# Designing a minibinder against a Rhodococcus luciferase domain-containing protein

Our target is a luciferase domain-containing protein from an unclassified Rhodococcus.

Target sequence: MAPYPIPHRQTGDTAGPEGVAALSGLLESYASASEGRMYMARSRFERRGEALFVADDFRTTPVLRKSGGELVHVHSGDGSLHVVTDLSDAQAIIDAGWGELHPLAGRPLVGLPEPYVLLYSPRDKGDLRQISLIVDRVVRSALQRPS

Starting binder: NNFMYYSKKEIQQQAREAFQLGNMGSEEHRQEALRRAERLIRIFRFLRRNYEEVARVVPDGLTRKEVEEFLEQAKILKEWVERQ

Predicted structure:
Amino acid sequence: MAPYPIPHRQTGDTAGPEGVAALSGLLESYASASEGRMYMARSRFERRGEALFVADDFRTTPVLRKSGGELVHVHSGDGSLHVVTDLSDAQAIIDAGWGELHPLAGRPLVGLPEPYVLLYSPRDKGDLRQISLIVDRVVRSALQRPS
Amino acid sequence: NNFMYYSKKEIQQQAREAFQLGNMGSEEHRQEALRRAERLIRIFRFLRRNYEEVARVVPDGLTRKEVEEFLEQAKILKEWVERQ
């Protein structure tokens, strides 16, 4: 098997505590600004740390209902993220080299949704800005589903 | 052994628990996740090898297709845990 995202994986660099705090703060800001449509709770899939959830009444897609509302999770150890997206956003993230599908995404044994995308840890402020824009799109898409 | 007749939901719960242990970040939890993933692989290999006999006595169990798919997915789970 060839290393797929060689440029991102070969660096080994990860976000420092400041980057993790910035991403965590971003998720909290979405929850507090959402007027009850989103909230922070312990990650349903990973049990470690907190995740941003879409509230039950606003889970308008099968993917959000299958995820139990879990949308975005920041890993406190390295600042990488898991996001639950629609297929087009997942493809765009992967094609641009910012992430990859979790190897168990969409597989019924563990029951992870498809897509369940790993976003690579931002290596610097430039990466942090780009990852933050991706997270913003994921959040806005989750609350702004086409009719 | 009676554990070989677990329901689909029970098997999926065991896999989710192994996955969650793999996310805990300690070597102790990673080793337990590995043990559980390896146990799942053994269960599915047994079910695959003995499918006709097991399906006769557990008619609401996994389908043959599910056994094959779950075996592959348990191997992916083990490999993923090994990299944690």

Every structure and every effect on binding we discuss is computed rather than measured.

## 1. A15L+A74G

We begin with two binder alanines. Ala15, in helix 1, rests against the target's Leu109, which Ala74, in helix 3, only grazes. Placing A15L+A74G in the binding region is predicted to strongly disfavor binding, so we keep the starting design.

No reliable bound structure emerges. Leucine may crowd Leu109, or glycine may loosen its helix, but we cannot separate the two.

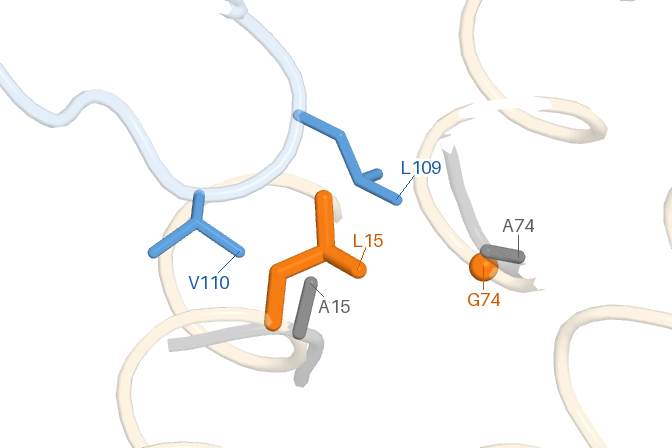
A15L+A74G laid onto the earlier pose, with old side chains gray, new ones orange, and target Leu109 and Val110 blue. Only one of the repeated predictions is pictured each time, with dashes for its possible hydrogen bonds; the text follows the consensus of the predictions, so the two can differ.

## 2. N23L

Further along helix 1, Asn23 sits against the target's Glu46. We try N23L, and the predicted verdict is that it greatly destabilizes binding.

Leucine meets target Phe45 instead, and binder Gln20 loses target Arg47. This charged loop probably prefers a polar neighbor at position 23.

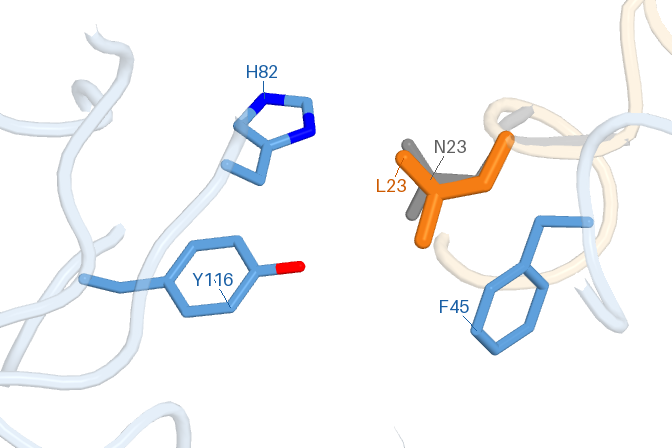
N23L near target Phe45, His82 and Tyr116, with the old binder laid onto the new pose.

## 3. R16G+F19T

Binder Arg16 touches the target's Val110, while Phe19 spans target His102, Val110 and Leu112. For the R16G+F19T mutant, the interface is expected to bind worse.

Both replacements merely brush the target, and binder Trp80 loses its hydrogen bond to His102. Lost bulk is a plausible cause, though either mutation could be responsible.

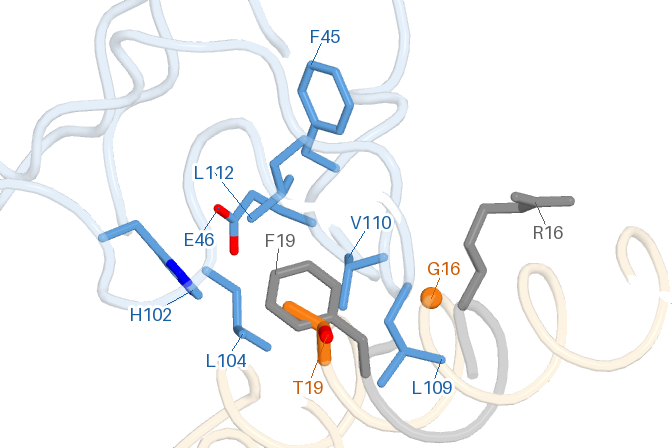
R16G+F19T with target His102, Val110 and Leu112.

## 4. F70L

Over on helix 3, Phe70 covers the target's Pro108 and Leu109. By the model's reckoning, F70L is a weaker binder than the best design so far.

Leucine keeps Leu109 but no longer reaches Pro108. Aromatic rings pack well against proline, so being hydrophobic may not be enough here.

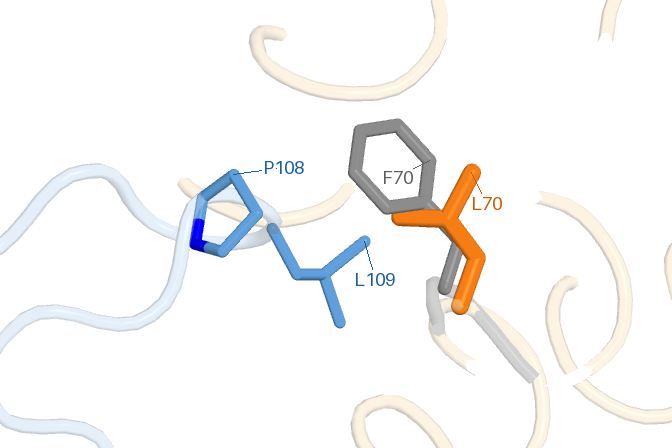
F70L beside target Pro108 and Leu109.

## 5. Q12I

Binder Gln12 holds the same target loop, hydrogen bonding to the Pro108 backbone and leaning on Leu109. Introducing Q12I into this region is predicted to disfavor binding.

Isoleucine still touches Leu109, but its side chain cannot hydrogen bond, which likely matters. Binder Arg16 also gains a bond to the target's Val110 backbone, yet comes close to the like charge of target Arg44.

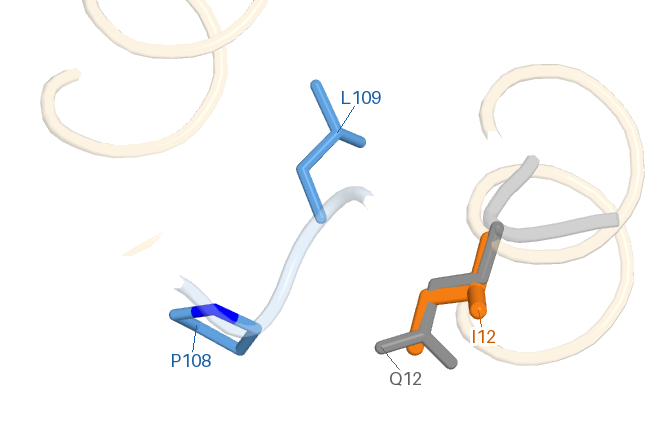
Q12I beside target Pro108 and Leu109.

## 6. F19V+W80Q

Now we change two binder aromatics together: Phe19, which lies on target His102, Val110 and Leu112, and Trp80 in helix 3, which bonds to His102 and covers it and Pro103. The computed verdict on F19V+W80Q is a large destabilization of binding.

Valine retains only Val110, and glutamine touches His102 without bonding to it. The rings seem to enclose this histidine together, although we cannot apportion the loss.

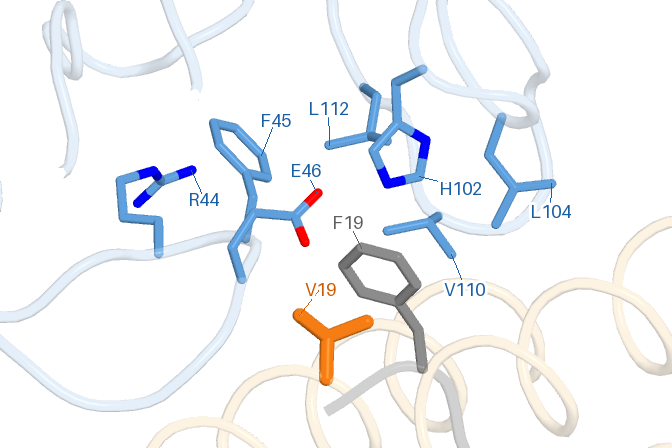
F19V among target His102, Val110 and Leu112.

## 7. F19I

What if we change only binder Phe19, with its reach across target His102, Val110 and Leu112? For the F19I mutant, the modelled interface binds worse.

Isoleucine holds on to Val110 alone. It is thoroughly hydrophobic, so the missing ingredient is probably the ring's length and flat face.

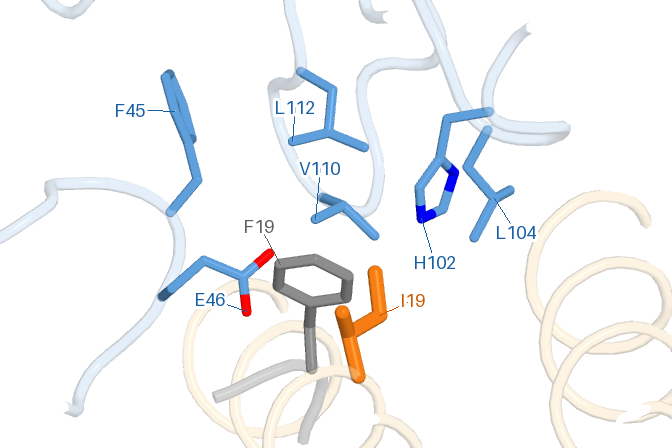
F19I among target His102, Val110 and Leu112.

## 8. Q12W+M24Q

We return to binder Gln12, on target Pro108 and Leu109, and add Met24 of helix 1, which skims target Arg48. The model rates Q12W+M24Q a weaker binder than the best design so far, still our starting sequence.

Yet tryptophan preserves the Pro108 backbone bond and the Leu109 contact, and Gln24 adds hydrogen bonds with target Glu46 and Arg48. The contacts do not explain this result.

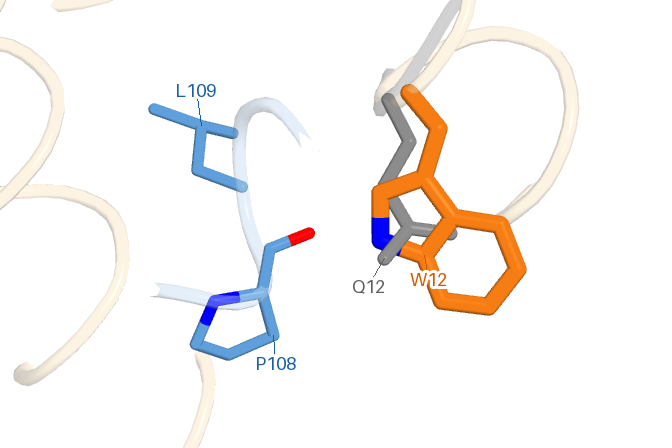
Q12W beside target Pro108 and Leu109.

## 9. F19Y

Next we add a hydroxyl to binder Phe19, the ring against target His102, Val110 and Leu112. Within the binding region, F19Y is predicted to favor binding, and we carry it forward.

Tyrosine keeps the ring's contacts and adds hydrogen bonds to target Glu46 and His102. It appears to suit a mixed site, offering a ring to the hydrophobic side chains and a hydroxyl to the polar ones.

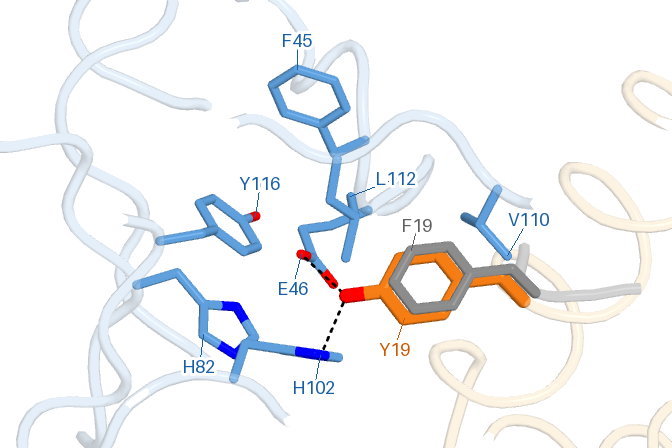
F19Y with target Glu46, His102, Val110 and Leu112.

## 10. Y19V

Our new Tyr19 bonds to target Glu46 and His102 while lying against Val110 and Leu112. The change is Y19V, and the predicted verdict is sharply destabilizing for binding.

Valine touches only Val110, and binder Trp80 loses its bond to His102. Even with that tryptophan present, a short side chain seems unable to span the site.

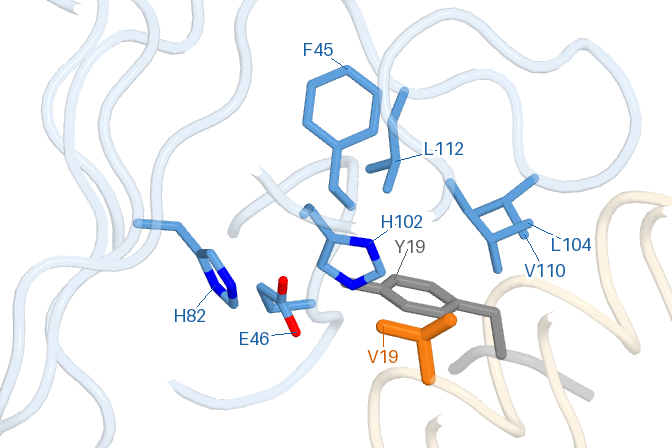
Y19V with target Glu46, His102, Val110 and Leu112.

## 11. Q73L

In helix 3, Gln73 lies along the target's Arg107, Pro108 and Leu109, hydrogen bonding to the Leu109 backbone. With Q73L, the interface is predicted to bind worse.

Notice that leucine keeps the same neighbors but lacks the bond. As at position 12, the loop's backbone apparently benefits from a polar partner.

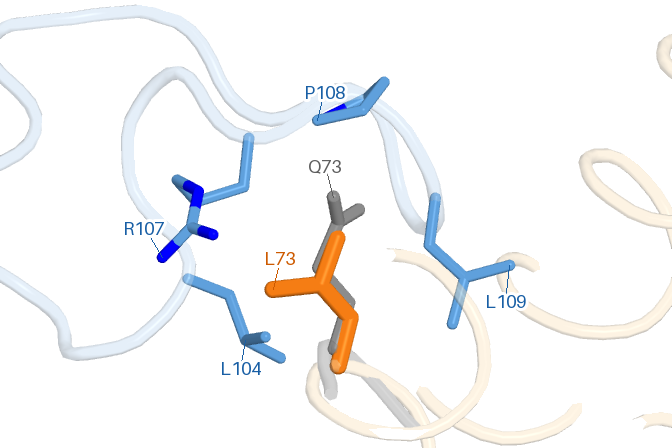
Q73L along target Arg107, Pro108 and Leu109.

## 12. Y19F+Q20N

Here we remove binder Tyr19's hydroxyl, the partner of target Glu46 and His102. We also shorten binder Gln20, which bonds to the target's Arg44 backbone and touches Arg47. By the model's estimate, Y19F+Q20N binds more weakly than the best design so far.

Both positions keep their packing but lose their hydrogen bonds. That fits the earlier gain from tyrosine, while Q20N's share remains unknown.

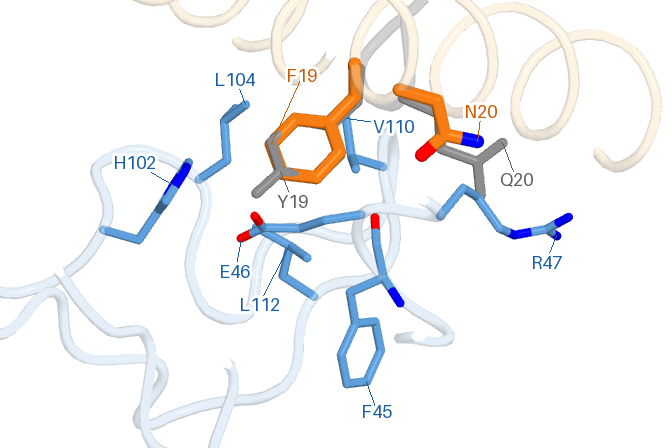
Y19F+Q20N with target Glu46, Arg47 and His102.

## 13. N23S

In the best design so far, Asn23 both touches and hydrogen bonds to target Glu46. N23S, in this part of the binding region, is computed to favor binding, so it joins F19Y.

Serine stays against Glu46 but bonds to the target's Arg47 backbone instead. Recalling leucine here, we can infer that a small polar residue fits this loop best.

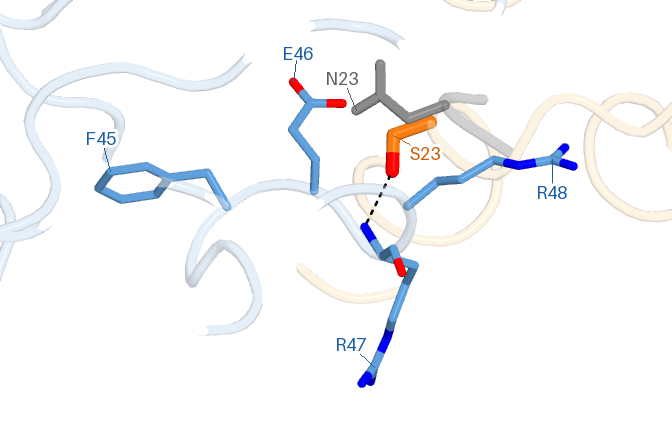
N23S beside target Phe45, Glu46, Arg47 and Arg48.

## 14. F70D

Back in helix 3, we replace Phe70, the ring over target Pro108 and Leu109, with aspartate. The model's verdict on F70D is that binding is heavily destabilized.

Aspartate reaches only Leu109. Leucine also lost Pro108 at this position, so the steeper penalty may reflect putting a charge against a hydrophobic surface.

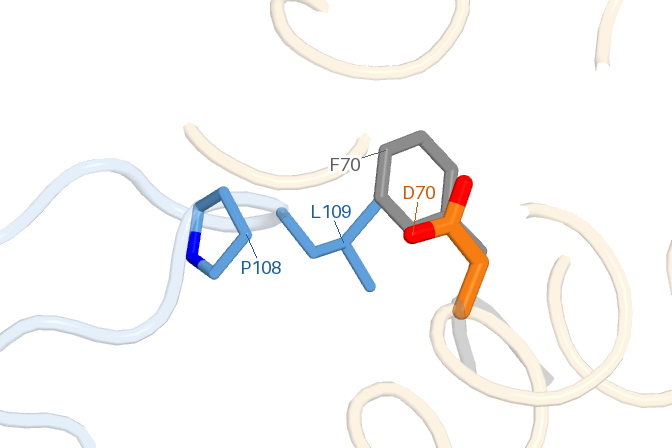
F70D beside target Pro108 and Leu109.

## 15. R16K+Q20K

On helix 1, Arg16 touches target Val110, while Gln20 now bonds to target Arg47 as well as the Arg44 backbone. For R16K+Q20K, the interface is expected to bind better, and we keep both mutations.

Lys16 stays on Val110. Lys20 gives up the hydrogen bonds and lies against target Phe45 and Arg47, and binder Gln84 gains a bond to target Arg48. These new contacts may outweigh the repulsion between Lys20 and Arg47, but we cannot credit either lysine alone.

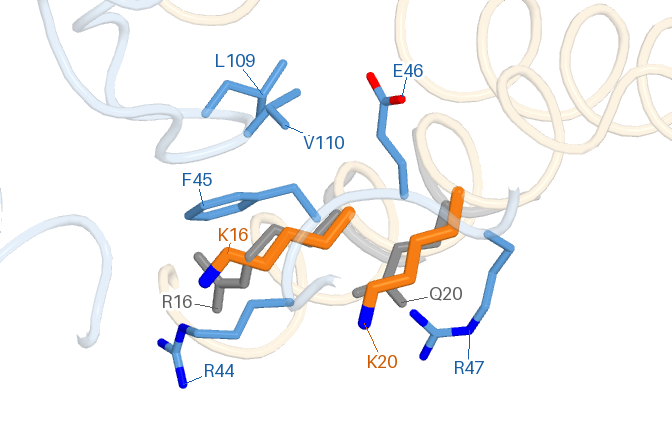
R16K+Q20K with target Arg44, Phe45, Arg47 and Val110.

## 16. K16E+Y19M

Binder Lys16 rests on target Val110, and Tyr19 nestles among target Phe45, Val110 and Leu112 while bonding to Glu46 and His102. By the model's reckoning, K16E+Y19M is a far weaker binder than the best design so far.

Glu16 still touches Val110, but methionine keeps only Val110 and Leu112. A new salt bridge from binder Glu17 to target Arg47 does not make up the difference. Losing tyrosine plausibly hurts, as it did before, and the charge reversal may contribute.

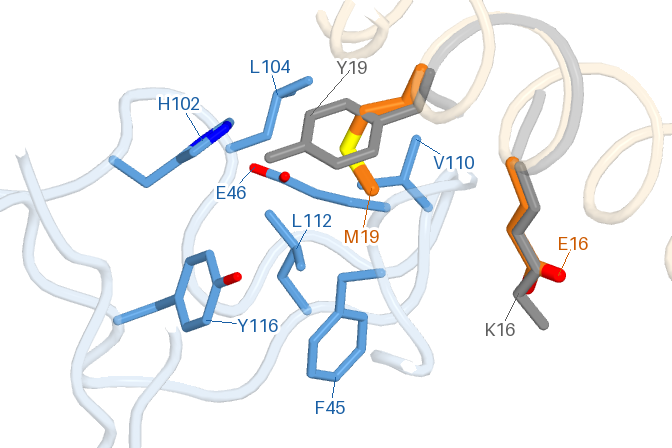
K16E+Y19M with target Glu46, His102, Val110 and Leu112.

## What this target wants

Our best design overall carries R16K+F19Y+Q20K+N23S. It is predicted to bind far better than the start, with a confidently modelled interface.

Final binder: NNFMYYSKKEIQQQAKEAYKLGSMGSEEHRQEALRRAERLIRIFRFLRRNYEEVARVVPDGLTRKEVEEFLEQAKILKEWVERQ

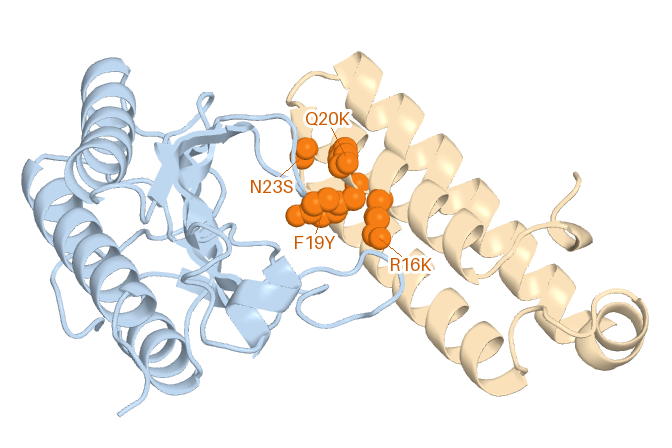
The final complex, with the target pale blue, the binder pale orange and the mutated side chains as orange spheres.

The predictions favor a binder whose first and third helices grip the target's loops with both packing and hydrogen bonds. Position 19 shows this most clearly: tyrosine lays its ring against target Val110 and Leu112 and bonds to Glu46 and His102. Binder Trp80 also engages His102, though we never change it alone.

Around target Pro108 and Leu109, the favored binder residues are an aromatic Phe70 and the backbone-bonding Gln12 and Gln73. The binder's Ala15 and Ala74 are best left as they are, on the evidence of one double mutant. Beside target Glu46 and Arg47, the predictions prefer a small, polar serine at binder position 23. The lysines at 16 and 20 are supported only as a pair.

What should we avoid? The predictions argue against replacing the rings at 19 and 70 with aliphatic side chains, putting a negative charge at 70, and trading the polar groups at 12, 23 or 73 for purely hydrophobic ones.